Researcher: The target is a DUF4325 domain-containing protein from Treponema, or possibly one domain of it.

Target sequence: MRGYNIMETLKIAECGNGYQYQGPRFDDLGPDSGEEFRDEYLIPWLKNNNNASELCVDFEGTVLFTPSFLEESFGGAIRKGFEIVRKIQFKNIPPDVKQQLAKYINKAKKQ

Starting minibinder: PSPAEQAAILAKTTPEMIKITDEASDIIIKKEYDKYEAALKKVEAGIKKLQGLIVELAGNKAGVELLKALVSRLSYIEAKLQ

Predicted starting complex, target first:
């Protein structure tokens, strides 16, 4: 029940085709979109792990990081009411991309 | 080009192409129709450059895969601008 710190990890490489090349912001702009990742993988994972003590998203396998993909995925989840995104730890992400992602998360607000 | 030169070309080209696609996507999202023609020309120039690099770097399997992914991404945007 209580007594363990359970880290739940979402490995992006295991989601769909793996999002090796992060796509555009929205589905109608092309495949592998931030909208798709948000709605099909990120939000369901957050719902399934709403009681986890620590949450991690692991970018191992990602070759191309796209600012609009990241903002729509994580900022977009916050706009849909998933404030728990602010607690996510990120692994295997270049430091400059991680810093930019943190800015997106900080700026995003529930709509 | 040497392996080091190939890596430098890929590292320079990739953010350039992402910027082209993100700017064009923003034009589409905001319905700035007066900017479509200029955005389309930039996207078409990007595709031409990428296709040239695919030929130039043909021996670099990983690099060609990245370049093809970028072509696919720009091609989707190109279709939306037409």

Modeller: All structures and binding changes here are computed predictions, unconfirmed by measurement.

Researcher: What does the binder mutation Ile77 to Val do to affinity for the target?

Modeller: It reduces predicted affinity. Ile77, on the binder's third helix, packs against the target's Leu29. Valine is one carbon shorter and may fail to reach that leucine, though the mutant has no reliable pose to show it. The starting design remains the incumbent, our best so far.

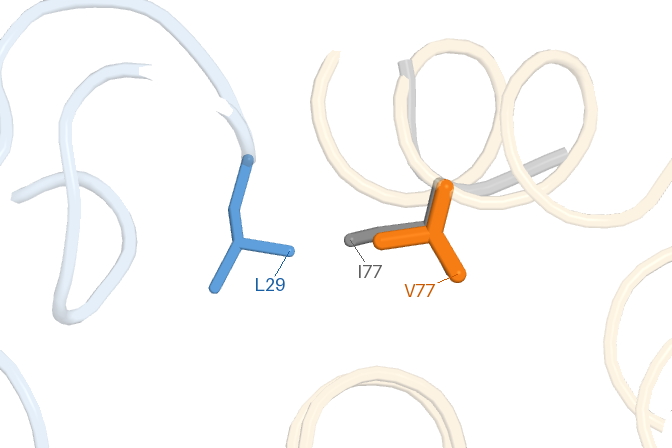
Binder Ile77 to Val beside target Leu29, with the old side chain gray, the new one orange and target residues blue. In every panel, a dashed line is a polar contact in that particular model; only those that persist from model to model count as bonds in the text.

Researcher: Does binding rise after Lys80 to His?

Modeller: No, predicted binding stays about flat. Near the end of the binder's third helix, Lys80 hydrogen-bonds to the backbone of target Asp28. Histidine keeps that bond, which may be why it is tolerated, and adds packing on target Leu29 without evident benefit. Lysine stays.

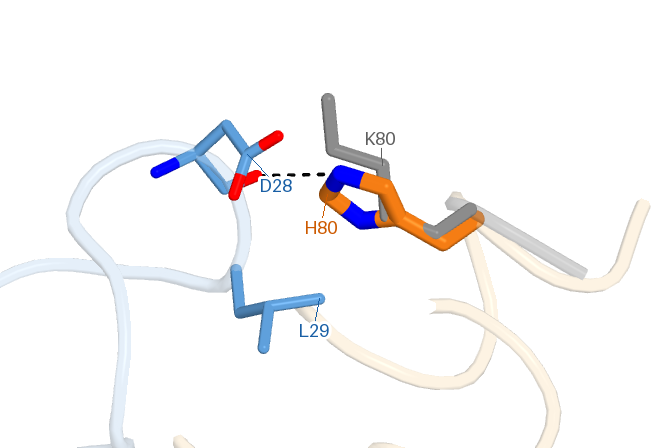
Binder Lys80 to His, with target Asp28 and Leu29.

Researcher: Is the mutant combining Asp22 to Ile, Ile29 to Trp, Ala69 to Met and Lys80 to His a gain or a loss?

Modeller: A large predicted loss, with no dependable pose. On the binder's first helix, isoleucine cannot make Asp22's hydrogen bond to target Ser68, and tryptophan may crowd Ile29's place against target Phe26 and Leu29. Methionine also adds bulk where binder Ala69 meets target Tyr21. His80 is tolerated alone, so suspicion falls on the other three, and none of the four is kept.

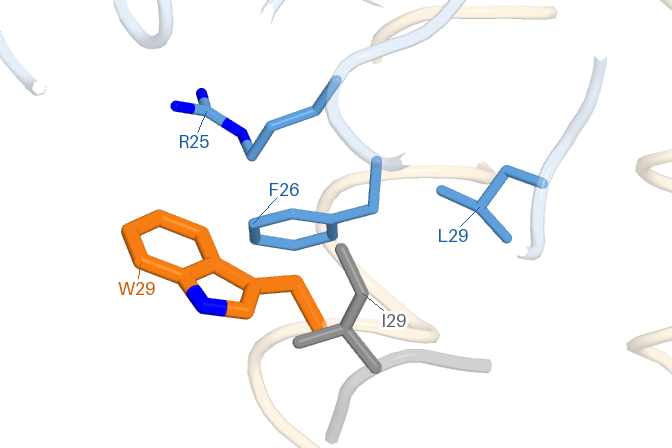
Binder Ile29 to Trp, with target Arg25, Phe26 and Leu29.

Researcher: Does Leu66 to Phe leave the target bound more firmly than the incumbent does?

Modeller: No, less firmly, by prediction. Leu66, on the binder's third helix, rests against Tyr21 in a target loop. Aromatic rings can pair well, but phenylalanine's rigid, flat ring may not fit a space that suits leucine. The mutant's placement is too uncertain to tell, and leucine stays.

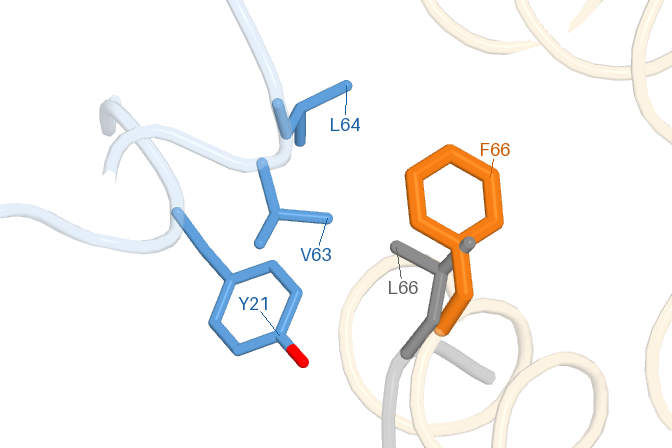
Binder Leu66 to Phe, with target Tyr21, Val63 and Leu64.

Researcher: Tell me whether Lys80 to Gln affects how the binder holds the target.

Modeller: It seems to: predicted binding weakens, and no trustworthy pose emerges. Glutamine could in principle donate a hydrogen bond to the backbone of target Asp28, but it lacks lysine's positive charge beside that acidic residue. Since histidine is tolerated and often neutral, charge may be only part of the explanation. We keep lysine.

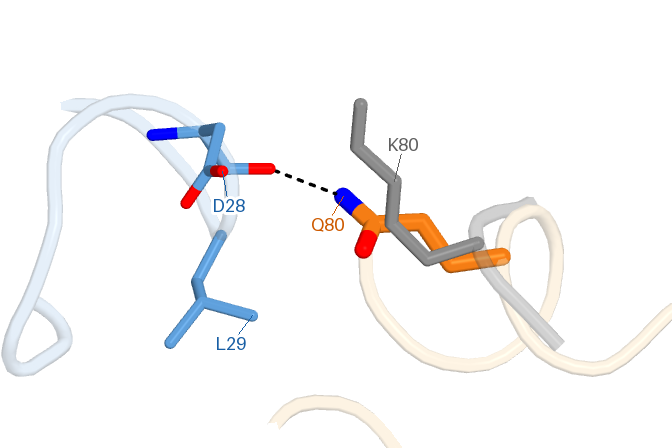
Binder Lys80 to Gln, with target Asp28 and Leu29.

Researcher: What do Glu65 to Asn, Leu66 to Met, Ala69 to Gly and Arg73 to Gly together do to affinity?

Modeller: They sharply reduce predicted affinity, leaving the pose unresolved. All lie on the binder's third helix. Glu65 grazes target Tyr21, while Leu66 and Ala69 pack on it. Binder Arg73 hydrogen-bonds to the target's Gln22 backbone and Thr66, and packs on Gly23 and Thr66. Glycine removes that side chain, and two glycines may loosen the helix, but no single mutation can be blamed. The set is dropped.

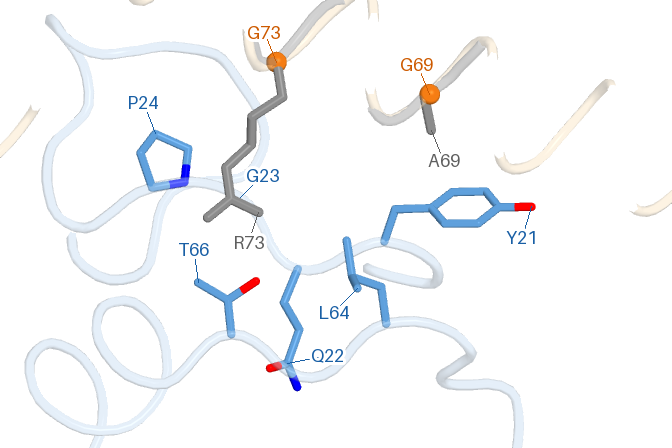
Binder Arg73 to Gly and Ala69 to Gly, overlaid on the earlier design's pose, with target Tyr21, Gln22, Gly23, Pro24, Leu64 and Thr66.

Researcher: Does binding rise after Ile18 to Leu?

Modeller: Yes, it is predicted to rise. On the binder's first helix, Ile18 packs against target Leu64 and Pro67, whereas leucine meets Leu64 and Thr66. Moving the branch one carbon outward may fit this loop better, and leucine generally favors helices. That apparently outweighs binder Ile29 losing contact with target Leu29. This mutant becomes the incumbent.

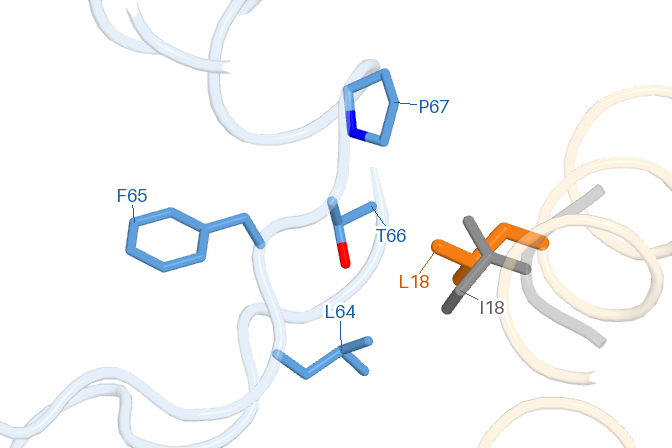
Binder Ile18 to Leu, with target Leu64, Phe65, Thr66 and Pro67.

Researcher: Is Lys80 to Asn a gain or a loss?

Modeller: A heavy loss in the prediction. The binder's hydrogen bond to the backbone of target Asp28 disappears, and asparagine only brushes that residue and target Leu29. Being both short and uncharged, it probably offers neither reach nor attraction to the acid. Lysine stays.

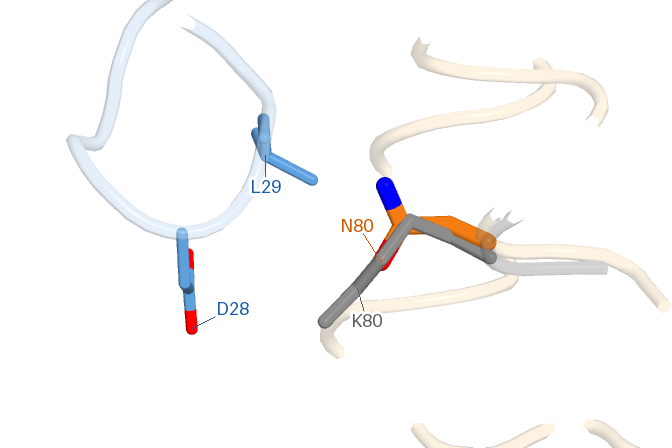
Binder Lys80 to Asn, with target Asp28 and Leu29.

Researcher: With Leu18 to Tyr, Ile29 to Val, Leu66 to Lys and Arg73 to Lys, is the target held more firmly?

Modeller: No, far less firmly in the model, which finds no convincing pose. Tyrosine enlarges binder Leu18 against target Leu64 and Thr66, valine shortens Ile29 against target Phe26, and lysine puts a charge where binder Leu66 meets target Tyr21 and Leu64. Lys73 keeps arginine's charge but offers fewer hydrogen-bond donors to the target's loops. The disturbed hydrophobic packing is a plausible cause, though the effects cannot be separated. The incumbent stands.

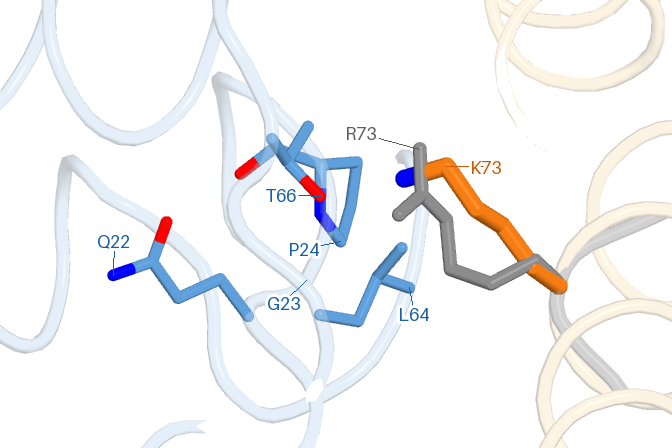
Binder Arg73 to Lys, overlaid on the earlier design's pose, with target Gln22, Gly23, Pro24, Leu64 and Thr66.

Researcher: Does Leu18 to Asp affect binding?

Modeller: It seems to: predicted binding weakens greatly, and the binder has no settled placement. Leucine covers target Leu64 and Thr66. Aspartate is shorter and charged, so it would probably give up water there without gaining a good partner. We keep leucine.

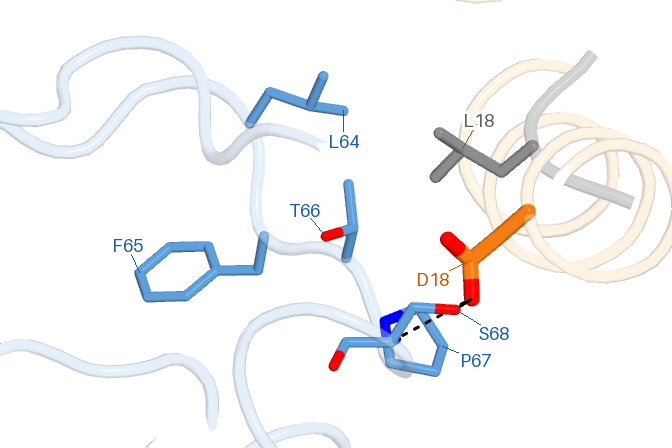
Binder Leu18 to Asp, with target Leu64, Phe65, Thr66, Pro67 and Ser68.

Researcher: What does Ile28 to Glu do to affinity?

Modeller: It lowers computed affinity. At this position on the binder's first helix, both side chains only skim target Leu29. That leucine regains binder Ile29 as a partner but loses binder Ile77. The shifted packing, or an acid beside a hydrophobic patch, may be responsible, but the direct contact explains little. Isoleucine stays.

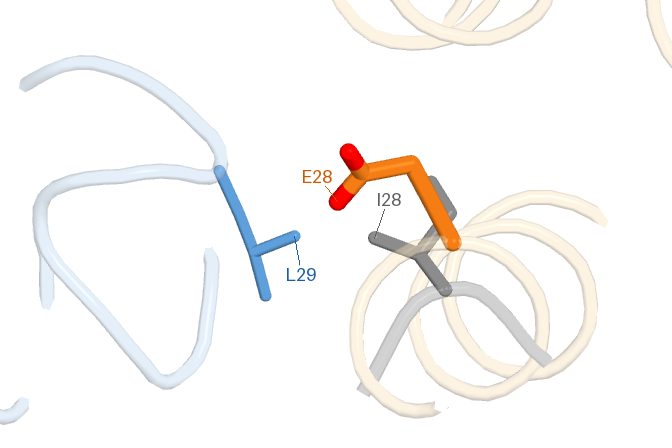
Binder Ile28 to Glu, with target Leu29.

Researcher: Does binding rise after Lys80 to Arg?

Modeller: No, it is expected to stay about level. Arginine is also long and positive, and it preserves the hydrogen bond to the backbone of target Asp28. Both tolerated replacements at binder position 80 keep this bond and can carry a positive charge. With nothing gained, lysine remains.

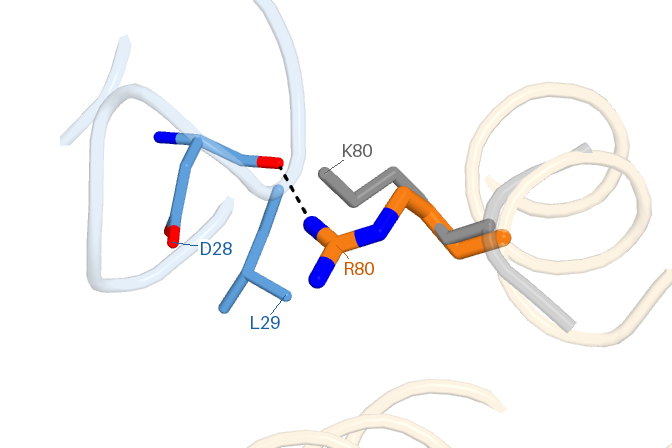
Binder Lys80 to Arg, with target Asp28 and Leu29.

Researcher: Is Ser25 to Tyr a gain or a loss?

Modeller: Seemingly a large loss, with no credible pose predicted. Ser25, on the binder's first helix, sits against target Leu29. Tyrosine's broad, rigid ring may be impossible to accommodate there without pushing the proteins apart. It is not carried forward.

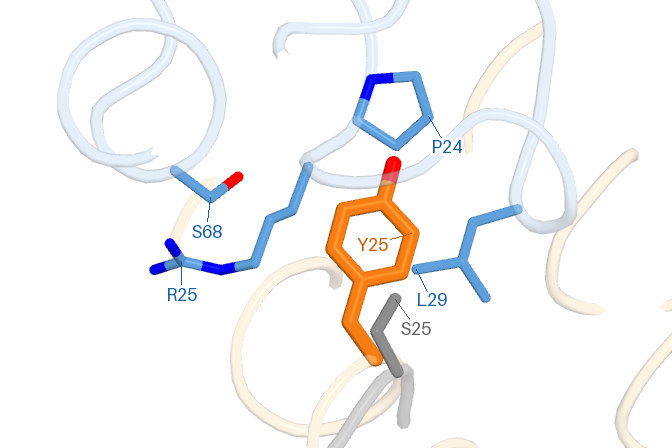
Binder Ser25 to Tyr, with target Pro24, Arg25, Leu29 and Ser68.

Researcher: Does Leu66 to Ser leave the target bound more firmly?

Modeller: No, the prediction is much less firmly, and the pose is uncertain. In the incumbent, binder Leu66 packs on both Tyr21 and Leu64 of the target. Small, polar serine would probably leave those surfaces uncovered. Taken with the phenylalanine result, this suggests that shape matters as well as hydrophobicity. Leucine stays.

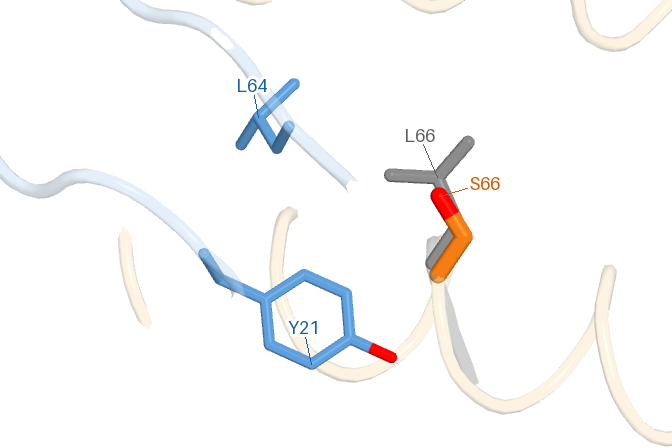
Binder Leu66 to Ser, with target Tyr21 and Leu64.

Researcher: Do Ser25 to Gln, Glu37 to Ala, Glu65 to Pro and Arg73 to Lys together affect binding?

Modeller: They seem to: predicted binding improves greatly, making this the incumbent. Binder Gln25 keeps serine's contact with target Leu29, adds packing on Pro24, and hydrogen-bonds to the target's Arg25 backbone and Ser68. Its flexible side chain apparently reaches polar partners where tyrosine may not fit. Binder Ile28 and Ile29 now both pack on target Leu29 too.

Binder Lys73 bonds to the target's Gly23 backbone, giving up arginine's bonds to the Gln22 backbone and Thr66. On the binder's second helix, position 37 makes no lasting target contact with either residue, and Pro65, like glutamate, only grazes target Tyr21. Gln25 is a tempting explanation, but no mutant isolates it, so all four share the credit.

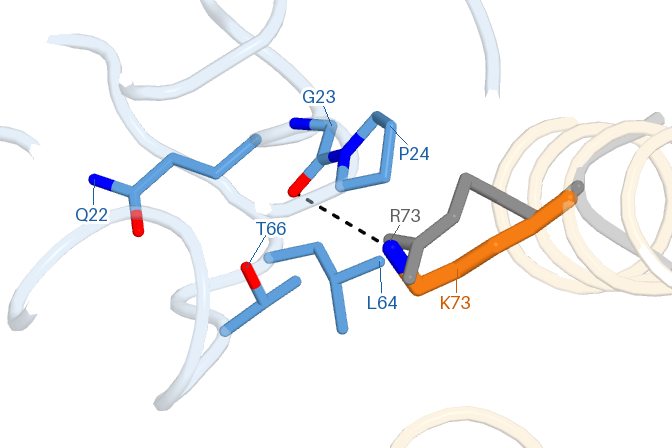
Binder Arg73 to Lys, with target Gln22, Gly23, Pro24, Leu64 and Thr66.

Researcher: What does Tyr76 to Phe do to affinity?

Modeller: It leaves predicted affinity roughly unchanged. Tyr76, on the binder's third helix, lies against target Leu29, Gly30 and Pro31. Phenylalanine loses the leucine contact but still covers the other two, suggesting that the ring matters more than the hydroxyl. The incumbent keeps tyrosine.

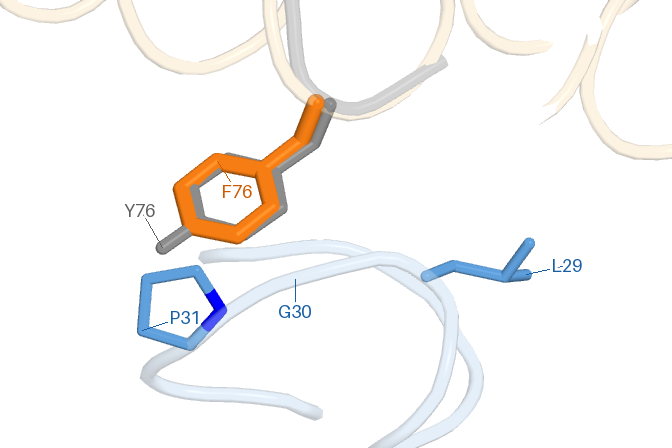
Binder Tyr76 to Phe, with target Leu29, Gly30 and Pro31.

Researcher: Does binding rise with Asp22 to Ser, Leu66 to Tyr, Ala69 to Phe and Tyr76 to His?

Modeller: No, predicted binding falls steeply, without a reliable pose. Serine may be too short to keep binder Asp22's bond to target Ser68. Binder positions 66 and 69 both gain large rings beside target Tyr21, where crowding seems likely, and histidine offers target Gly30 and Pro31 a smaller, more polar ring. Any of these could contribute, and none is kept.

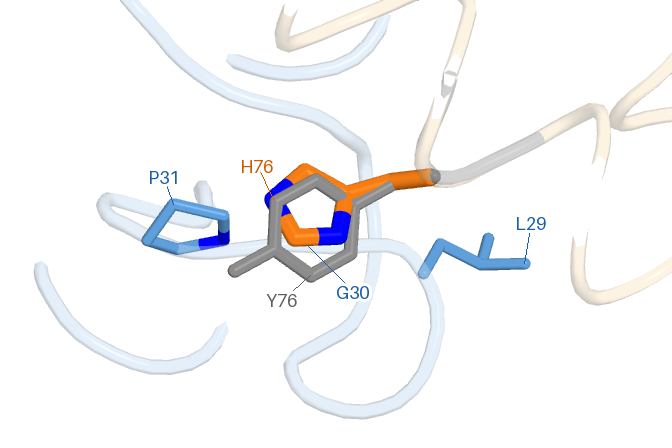
Binder Tyr76 to His, overlaid on the earlier design's pose, with target Leu29, Gly30 and Pro31.

Researcher: Is Asp22 to Glu a gain or a loss?

Modeller: A predicted gain. Binder Asp22 hydrogen-bonds to Ser68, in a target helix. Glutamate bonds to both that serine's side chain and its backbone, and packs against it and target Pro67. The extra carbon probably brings the same charge into a better position. Binder Lys73 also gains bonds to the target's Gln22 backbone and Thr66, while binder Gln25 loses its packing on target Pro24. This becomes the incumbent.

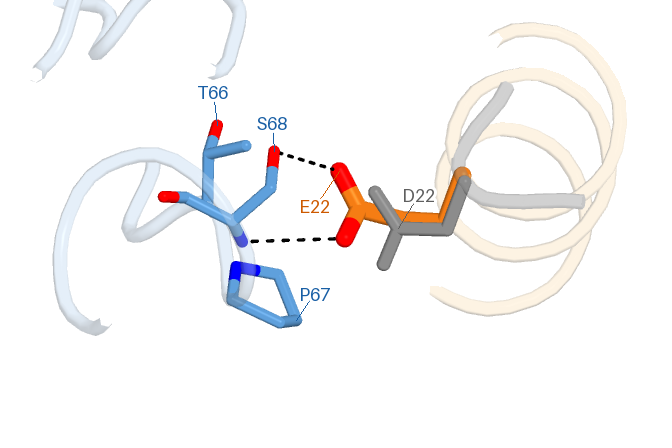
Binder Asp22 to Glu, with target Thr66, Pro67 and Ser68.

Researcher: With Glu22 to Gly, Ile29 to Val, Leu66 to Val and Lys80 to Met, is the target held more firmly?

Modeller: No, far less firmly, as modelled. Binder Gly22 loses glutamate's hold on target Pro67 and Ser68, and Val66 slips off target Tyr21 and Leu64, only brushing Val63. Binder Val29 still packs on target Phe26 and Leu29. Met80 packs on that leucine too, where lysine by now only grazes it and target Asp28.

Elsewhere, binder Gln25 loses both hydrogen bonds and Leu18 leaves target Leu64. New packing by binder Lys73 on target Leu64 and Tyr76 on target Leu29 apparently cannot compensate. The losses seem to spread across the interface, with no single mutation isolated, and the incumbent stands.

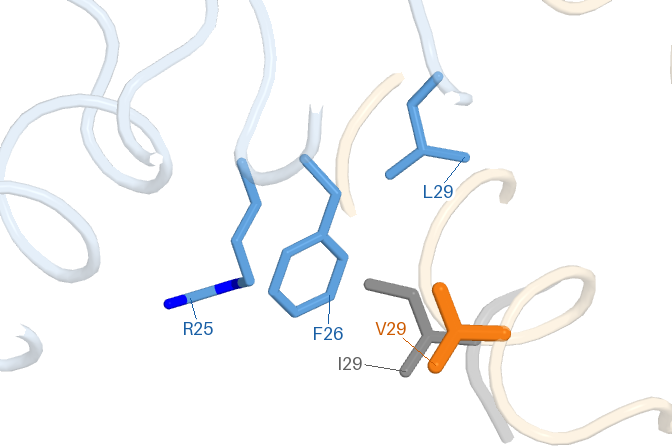
Binder Ile29 to Val, with target Arg25, Phe26 and Leu29.

Researcher: Which design is best overall?

Modeller: The one carrying Ile18 to Leu, Asp22 to Glu, Ser25 to Gln, Glu37 to Ala, Glu65 to Pro and Arg73 to Lys. It is predicted to bind far better than the start, with a confidently modelled interface.

Final sequence: PSPAEQAAILAKTTPEMLKITEEAQDIIIKKEYDKYAAALKKVEAGIKKLQGLIVELAGNKAGVPLLKALVSKLSYIEAKLQ

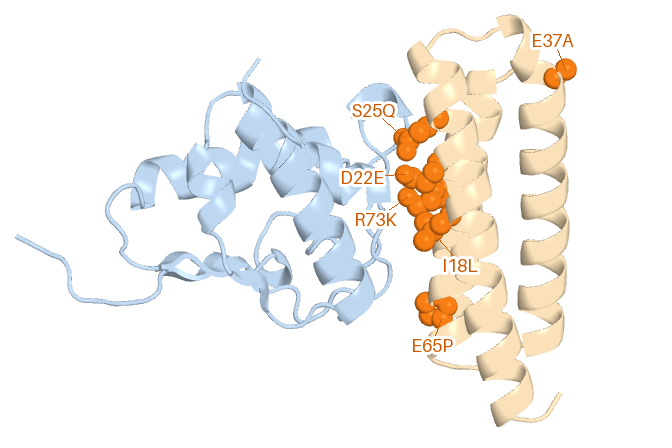
The final complex, with the target pale blue, the binder pale orange and side chains that differ from the start as orange spheres.

Researcher: What does this target want from a binder?

Modeller: The predictions favor closely fitted hydrophobic side chains on the first and third helices. Binder Leu18, Leu66 and Leu70 cover target Leu64, while Leu66 and the small Ala69 meet target Tyr21. Binder Ile28, Ile29 and Ile77 gather around target Leu29, with Ile29 also touching target Phe26. At binder position 76, tyrosine or phenylalanine covers target Gly30 and Pro31.

They also favor polar side chains with reach. Binder Glu22 bonds to target Ser68, Gln25 to the target's Ser68 and Arg25 backbone, and Lys73 to the target's Thr66 and the backbone of Gln22 and Gly23. The last two are supported only as part of a combination. At binder position 80, near target Asp28, lysine, arginine and histidine fare about equally.

In the binder, the predictions argue against acids at 18 and 28, tyrosine at 25, phenylalanine or serine at 66, shortening Ile77, and neutral amides at 80.